# Shaping a minibinder for a DUF493 family protein

A lysine projects from a strand of the target, a bacterial DUF493 family protein, offering a binder both a hydrocarbon stem to rest against and a charged tip to pair with. Our 94-residue minibinder covers it with its first two helices. Every structure and outcome here is computed rather than measured.

Target sequence: MDAYVTFKNKLDEIHTWPSPYLFKFVIPSAKKGELLSLMPTGMVQERSSSNEKYVSISLTAQMDNSDEVVAVYKQVSKIEGIVTL

Starting binder: SPPVDYADRREAIGLIYEYAKKYQPPSLMLDELGFALYQQKLPPETFYLFIEAYIKVSPRSMRASIRALIDELKREHAGDPAYLRALDRLERLL

Computed backbone of the complex, before any changes:
């Protein structure tokens, strides 16, 4: 699985680090606290679906490099039901 | 129930893309989509919905790049008819 290496390289093509980065997640509502506990400090926008089964989380955080962005994706991928965008 | 759960997930995906399009360039959003699709094992219906949601917000200038992603995904899923049918449907939106 080399998707992380490819993605890291694309991030480096677009960003000059350090840089704000917008993380985007769709997650079961019950898992919101777990997700936020793993995230860097940042500006959070939350919007629940109509039946409140899922929440859309947009989190903008200052990131020092692309390795730190990838590390966040690796950490949060362990959360059951998470969908990263 | 599964139909309500699916509809709620579809809504949440749409909300995130409507927000993201205001702040991210479309090429970055497509790269992130590609990464998300490779590292996650999404069911075929959710897989379809993610790509469709991006197509709906993307500018026409991204069509060639979206087609390239679809071609790559067809190779990735060559042994799986459900994903290939989803990708054929998505191609018709371009």
């Amino acid at each position: 699985m080399d998707a992380y290496v490819t993605f890291k390289n694309k991030l480096d093509e677009i960003h000059t680090w350090p840089s704000p980065y917008l993380f985007k997640f769709v997650i079961p509502s019950a898992k919101k606290g777990e997700l936020l506990s793993l995230m860097p400090t940042g500006m959070v926008q939350e919007r629940s679906s109509s039946n409140e089964k899922y929440v859309s989380i947009s989190l903008t955080a200052q990131m020092d490099n692309s390795d730190e962005v990838v590390a966040v994706y690796k950490q949060v991928s362990k959360i059951e039901g998470i969908v990263t965008l | 129930s599964p139909p309500v759960d699916y509809a709620d997930r579809r809504e949440a995906i749409g909300l995130i893309y409507e927000y993201a399009k205001k702040y991210q360039p479309p090429s970055l959003m497509l790269d992130e989509l590609g990464f998300a699709l490779y590292q996650q094992k999404l069911p075929p219906e959710t897989f379809y919905l993610f790509i469709e949601a991006y197509i709906k917000v993307s500018p026409r200038s991204m069509r060639a790049s979206i087609r390239a992603l679809i071609d790559e995904l067809k190779r990735e899923h060559a042994g799986d008819p459900a994903y290939l049918r989803a990708l054929d449907r998505l191609e018709r939106l371009l």

All replacements are in the binder, and residues belong to the binder unless marked as the target's.

## 1. L28M + Y38F

Problem: What do L28M + Y38F, both in helix 2, do to the starting design?

Solution: Computed binding goes down sharply. Leu28 originally rests on target Ile14, and Tyr38 on target Ala3. The mutant has no reliable placement, so contacts cannot explain why such conservative replacements cost so much.

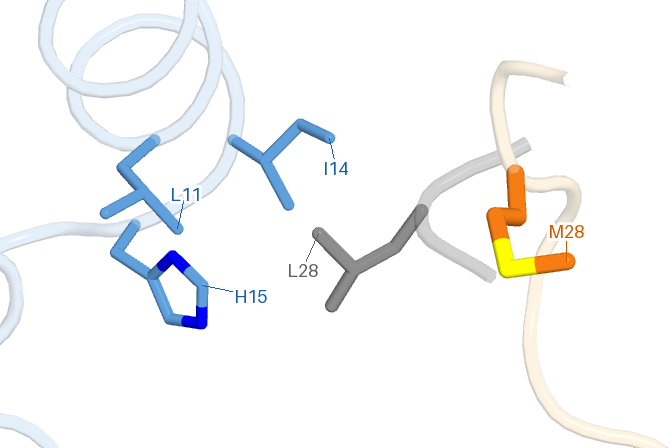
L28M is overlaid on the earlier pose near target Ile14 and His15, with the old side chain gray, the new one orange and target residues blue. Here and below, any dashes link polar atoms that lie close in one sampled model; the discussion ignores those that don't recur across predictions.

## 2. E32I + Y38F

Problem: How does the helix 2 pair E32I + Y38F fare?

Solution: Predicted affinity is far lower, and the pose is uncertain. Isoleucine cannot reproduce Glu32's salt bridge to target Lys24 or its hydrogen bond to target Tyr21. That is a plausible cause, although Y38F may contribute.

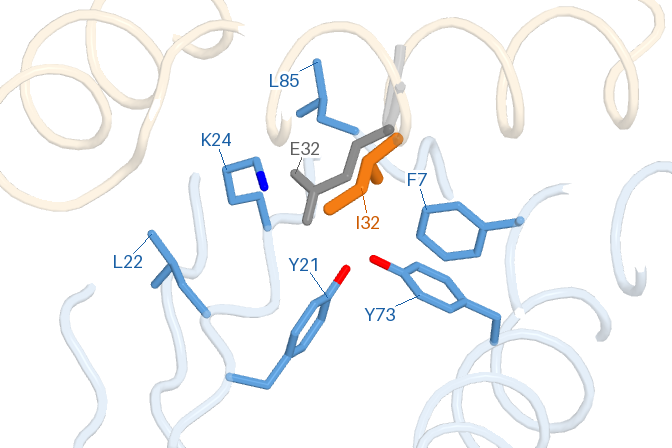
E32I is overlaid on the earlier pose among target Phe7, Tyr21 and Lys24.

## 3. D5E + E11D + E32G

Problem: What follows from D5E + E11D + E32G, in the opening loop, helix 1 and helix 2 respectively?

Solution: The mutant is predicted to bind much worse, with no dependable pose. Asp5 normally hydrogen-bonds to target Tyr54, and Glu11 to target Ser50. Their replacements keep the charge but alter the reach, while glycine removes Glu32's side chain and may loosen the helix. These effects cannot be separated.

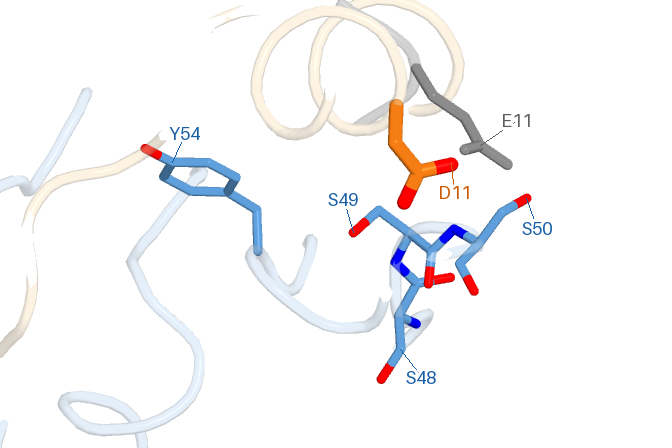
E11D is overlaid on the earlier pose beside target Ser49 and Ser50.

## 4. Q40M

Problem: What about Q40M alone, in the loop after helix 2?

Solution: It is predicted to be strongly deleterious, leaving the placement unresolved. Gln40 lies against target Val83 and Thr84, hydrogen-bonding to the latter's backbone and side chain. Methionine lacks the amide, which suggests that polar bonding matters here.

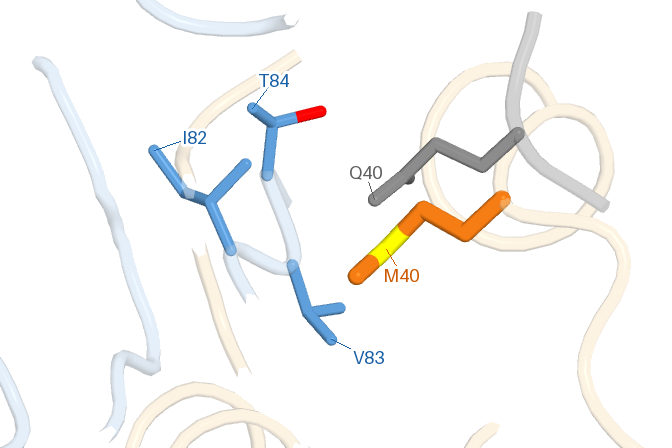
Q40M is overlaid on the earlier pose near target Val83 and Thr84.

## 5. I16T

Problem: How does the design respond to I16T in helix 1?

Solution: It is predicted to bind far more tightly. Ile16 touches target Lys24, Ser56, Ile57, Ser58 and Leu85. Thr16 stays against target Lys24 and Leu85 and hydrogen-bonds to target Ser56, so a partly polar side chain seems to suit this serine-lined surface. Although Tyr19 and Gln40 lose some contacts, this mutant becomes the best design so far.

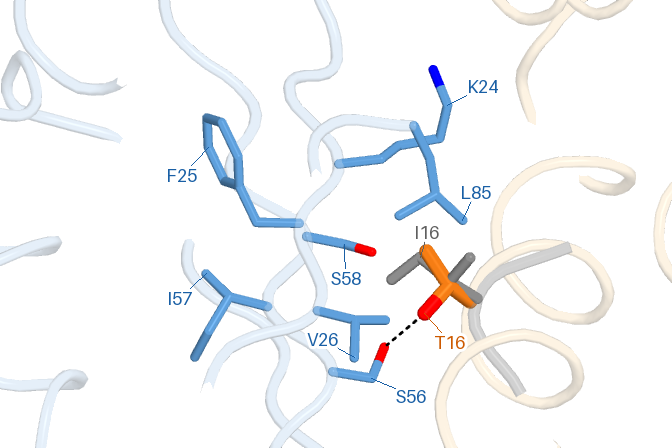
I16T appears with target Lys24, Ser56 and Leu85.

## 6. T16L + E32I

Problem: With threonine now in place, what do T16L + E32I do?

Solution: Predicted affinity is lower. Leu16 touches target Phe25 and Ser56 but loses threonine's hydrogen bond. Ile32 meets target Phe7 and Leu85 while giving up the bonds to target Tyr21 and Lys24. Added hydrophobic contact apparently fails to repay the polar losses.

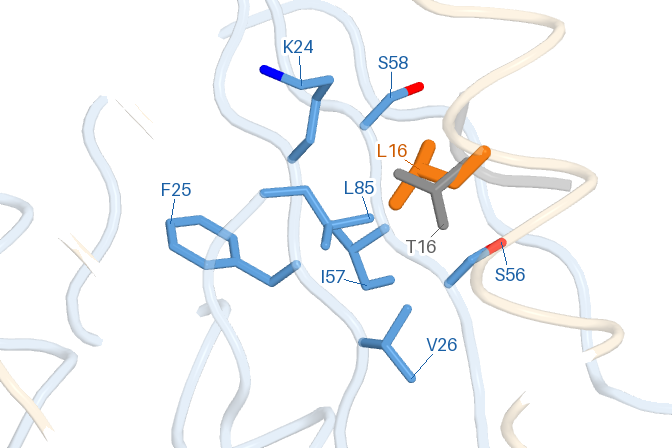
T16L is shown against target Lys24, Phe25, Ser56 and Leu85.

## 7. T16H + Y17F

Problem: What happens with the helix 1 neighbours T16H + Y17F?

Solution: Computed binding is about the same, and neither is kept. His16 contacts target Lys24, Val26 and Leu85 without bonding to target Ser56, while Phe17 loses tyrosine's contact with target Leu85. Polarity at position 16 may therefore matter more than one particular hydrogen bond.

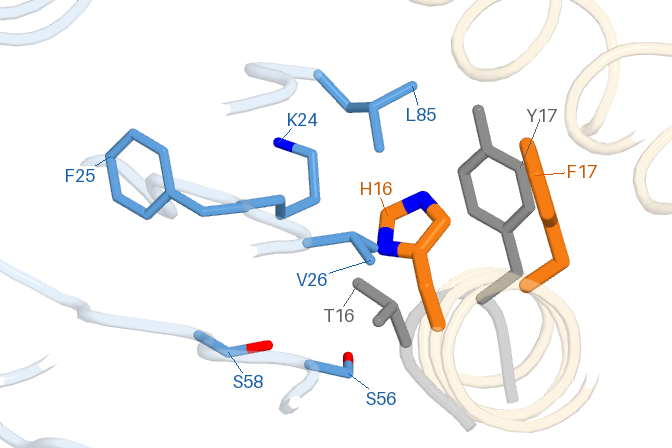
T16H + Y17F appear with target Lys24, Val26 and Leu85.

## 8. Y19F

Problem: Y19F removes a hydroxyl from helix 1. What is the effect?

Solution: The replacement is predicted to be neutral and is not retained. Both rings lie against target Gln45 and Ser58. Tyr19 makes no hydrogen bond to the target in the best design so far, so there is probably little to lose.

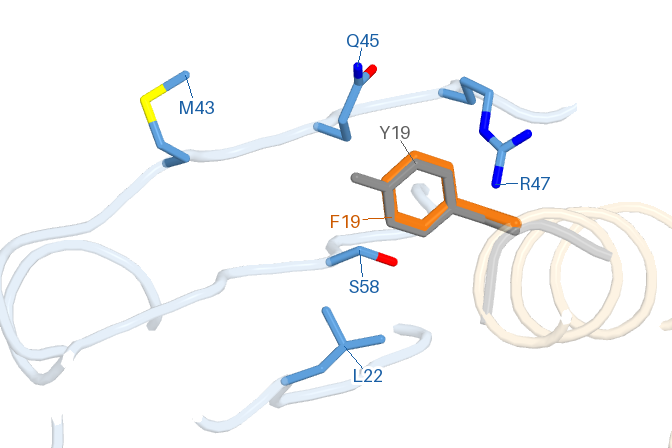
Y19F is shown beside target Gln45 and Ser58.

## 9. L28A + D31A

Problem: Where do L28A + D31A, in helix 2, take the design?

Solution: It is predicted to bind far more weakly and cannot be placed reliably. Leu28 had reached target Ile14, and Asp31 had formed a salt bridge with target Lys10. Alanine offers neither the reach nor the charge, and either loss could matter.

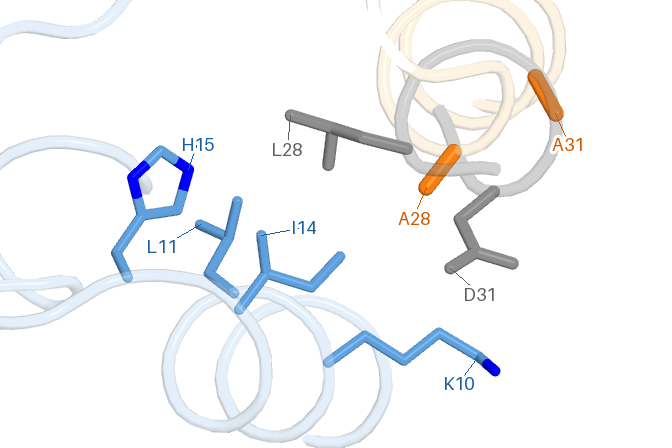
L28A + D31A are overlaid on the earlier pose near target Lys10 and Ile14.

## 10. Y19H

Problem: How does Y19H, a smaller and more polar ring, compare?

Solution: Predicted affinity is essentially unchanged, so Tyr19 stays. Histidine gains a hydrogen bond to target Gln45 but loses contact with target Ser58, perhaps an even trade.

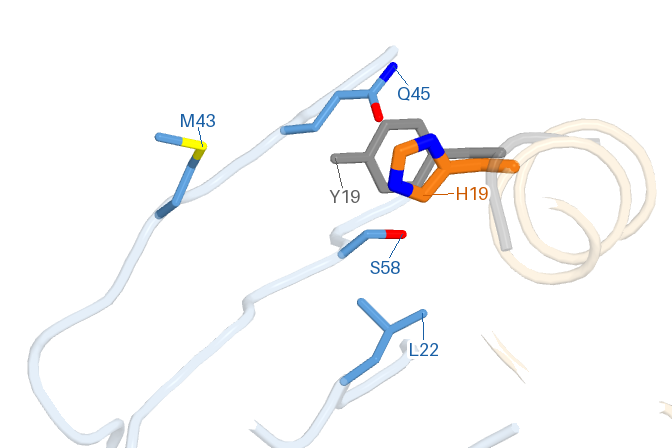
Y19H appears near target Gln45 and Ser58.

## 11. D8L + A12F + Q40T

Problem: What comes of D8L + A12F + Q40T, spanning helix 1 and the loop after helix 2?

Solution: Computed binding goes down steeply, and no trustworthy pose emerges. Leucine cannot make Asp8's hydrogen bonds to the target loop from Ser49 to Lys53. Phenylalanine may crowd the spot where Ala12 meets target Val26, and threonine may not reach target Thr84 as Gln40 does. Any of them could be responsible.

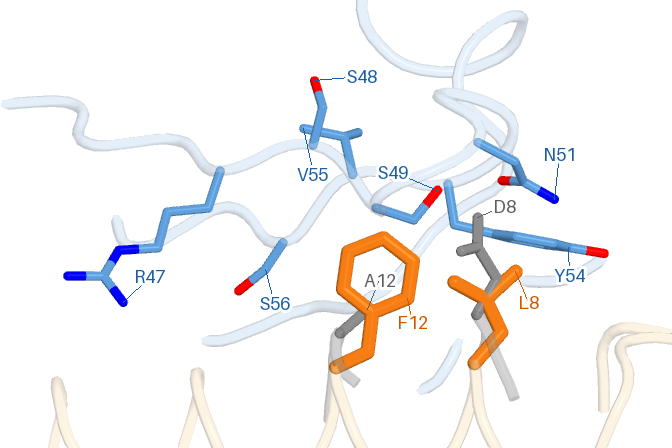
D8L + A12F are shown with target Ser49, Asn51, Tyr54 and Ser56.

## 12. L15K + Q40N

Problem: L15K + Q40N add a charge to helix 1 and shorten a loop side chain. What results?

Solution: The pair is predicted to be strongly deleterious. Leu15 rests on target Arg47, whereas Lys15 bonds to the backbone of target Ser48. Asn40 loses glutamine's hold on target Val83 and Thr84, and the opening loop also sheds contacts. The Q40M result makes position 40 a suspect, without clearing the lysine.

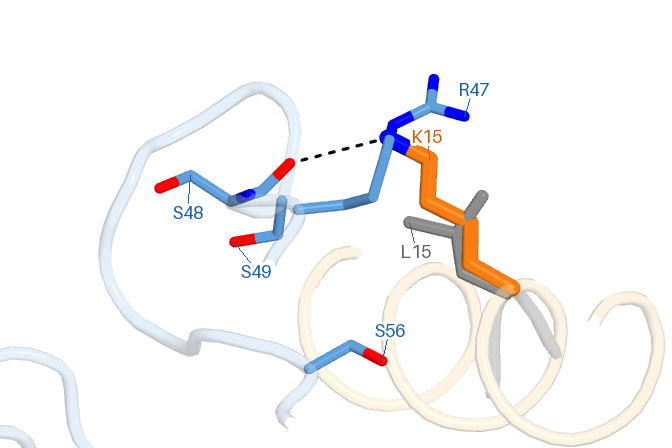
L15K appears beside target Arg47 and Ser48.

## 13. L15N

Problem: What does L15N do by itself?

Solution: Computed binding holds about level, and Leu15 stays. Asparagine still lies against target Arg47, suggesting that this contact does not require a hydrophobic side chain.

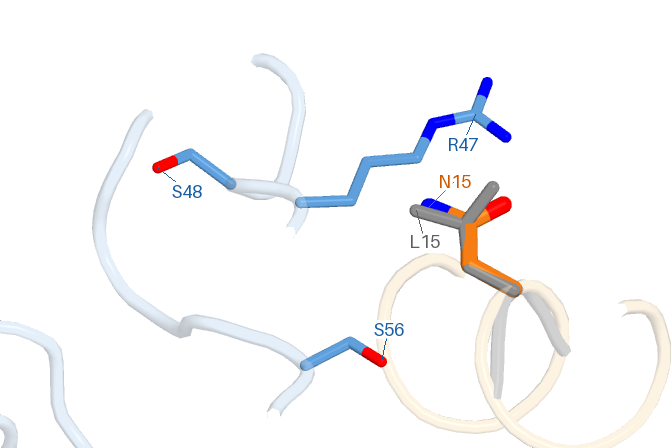
L15N is shown with target Arg47, Ser48 and Ser56.

## 14. D31L

Problem: How does D31L, in helix 2, turn out?

Solution: Predicted affinity is much lower. The salt bridge to target Lys10 disappears, Leu31 finds no lasting partner, and the binder adopts a different pose. The charge pair probably helps to position helix 2.

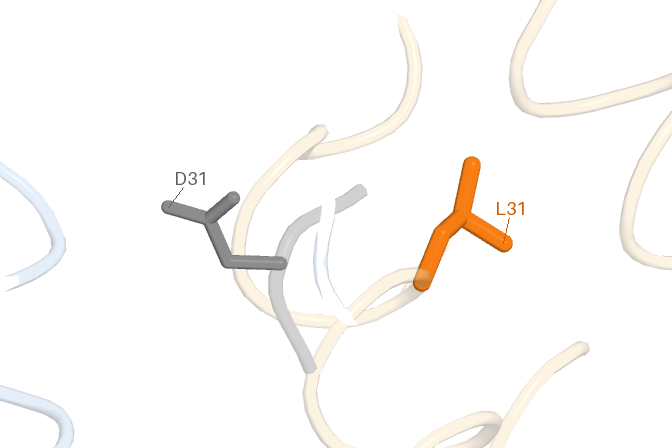
D31L is shown with the old binder laid onto the new pose and no target residue close enough to draw.

## 15. V4I + R9L

Problem: What should we expect from V4I + R9L, in the opening loop and helix 1?

Solution: The mutant is predicted to bind better, and both replacements join Thr16 in the best design so far. Val4 touched target Asn51 and Lys53, whereas Ile4 only grazes target Tyr54. Leu9 keeps arginine's contact with that ring, without the hydrogen bond. Meanwhile Asp5 gains a salt bridge to target Lys53. Either this rearrangement or leucine's hydrophobic fit could explain the gain.

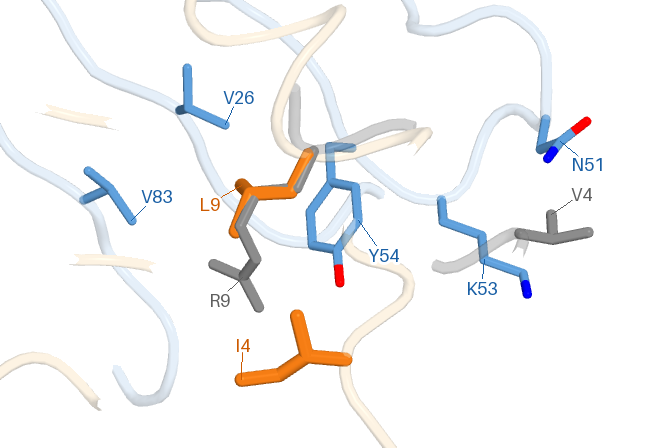
V4I + R9L appear with target Asn51, Lys53 and Tyr54.

## 16. D8R + Q24W + T46F

Problem: How do three larger side chains, D8R + Q24W + T46F, fare?

Solution: This mutant is predicted to bind far worse, and its pose is in doubt. Arginine reverses the charge where Asp8 accepts hydrogen bonds from the target's loop. Tryptophan removes the Gln24 amide that bonds to target Lys24 and the backbone of target Leu22. Thr46, in helix 3, had no stable target contact, making the other two likelier causes, though none is isolated.

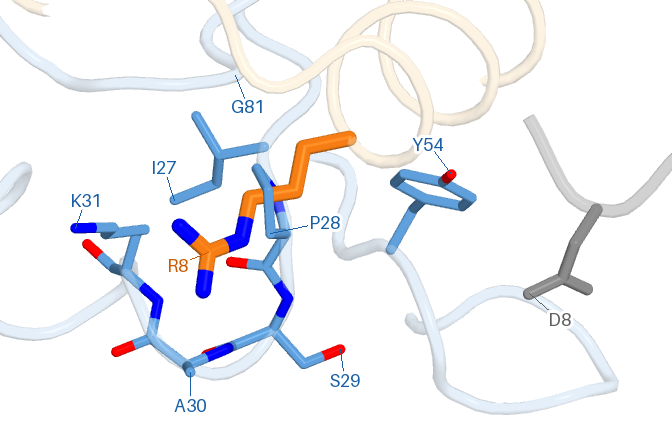
D8R is overlaid on the earlier pose, with target Ile27, Pro28 and Tyr54 among the residues drawn.

## 17. L15F + L90A

Problem: What is the effect of L15F + L90A, in helices 1 and 5?

Solution: Together they are predicted to be neutral, and neither is carried forward. Phe15 leans on target Arg47 as leucine does, and position 90 has no steady partner on the target either way.

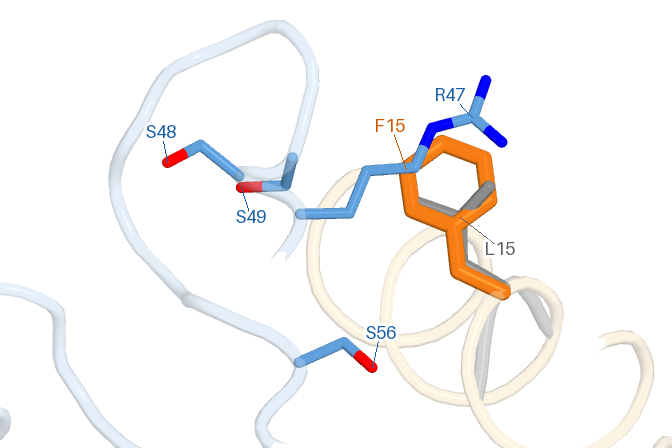
L15F is shown near target Arg47 and Ser48.

## 18. Y38R + Q39A + F50M

Problem: What do Y38R + Q39A + F50M, across helices 2 and 3, bring?

Solution: Computed binding goes up, and all three are kept. Arg38 only brushes target Ala3, where tyrosine rested. Ala39 settles against target Tyr4, which glutamine merely skimmed, and Met50 keeps phenylalanine's contacts with target Val83 and Leu85. Ile13 now reaches target Leu85, and Thr46 target Val83. The helices may seat more closely, but no single replacement can take the credit.

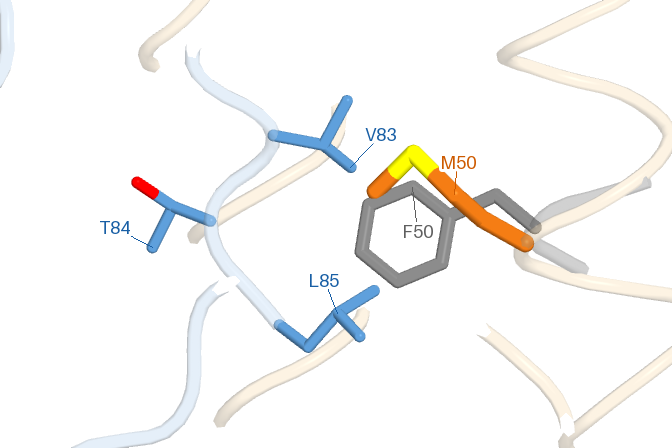
F50M appears with target Val83, Thr84 and Leu85.

## What this target wants from a binder

The best design overall carries V4I + R9L + I16T + Y38R + Q39A + F50M. It is predicted to bind far more tightly than the start, with a confidently modelled interface.

Final binder: SPPIDYADLREAIGLTYEYAKKYQPPSLMLDELGFALRAQKLPPETFYLMIEAYIKVSPRSMRASIRALIDELKREHAGDPAYLRALDRLERLL

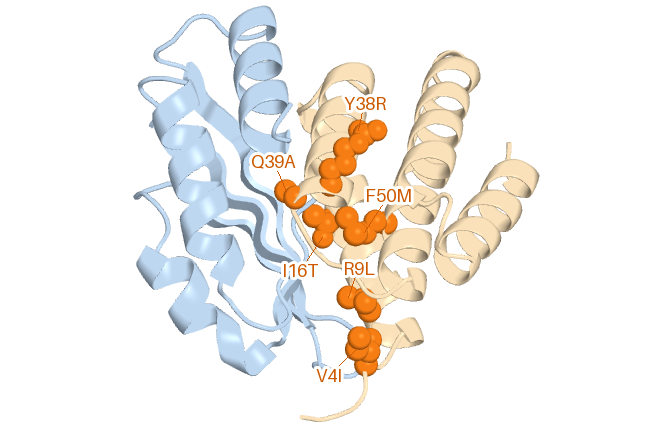
The final complex shows the target in pale blue and the binder in pale orange, with side chains that differ from the start as orange spheres.

The predictions favor well-placed polar anchors. Asp31 pairs with target Lys10, and Gln40 bonds to the backbone of target Thr84; single replacements support both. Glu32, facing target Lys24 and Tyr21, and Asp8, bonding to the target loop from Ser49 to Lys53, also appear important, as may Gln24, though that evidence comes from combined replacements. At position 16, beside target Ser56, small polar threonine is strongly favored over isoleucine.

Around these anchors, the favored design uses nonpolar contacts: Leu9 on target Tyr54, Ala12 on target Val26, Ala39 on target Tyr4, and Met50 on target Val83 and Leu85. Phe35 sits among target Tyr4, Phe7 and Tyr73, but is never varied. There is more freedom at position 15, which accepts leucine, asparagine or phenylalanine, and at position 19, which accepts tyrosine, phenylalanine or histidine.

The predictions argue against trading the polar anchors for hydrophobic side chains, and advise caution about shortening them, reversing their charge, replacing Leu28 or adding bulk at Ala12.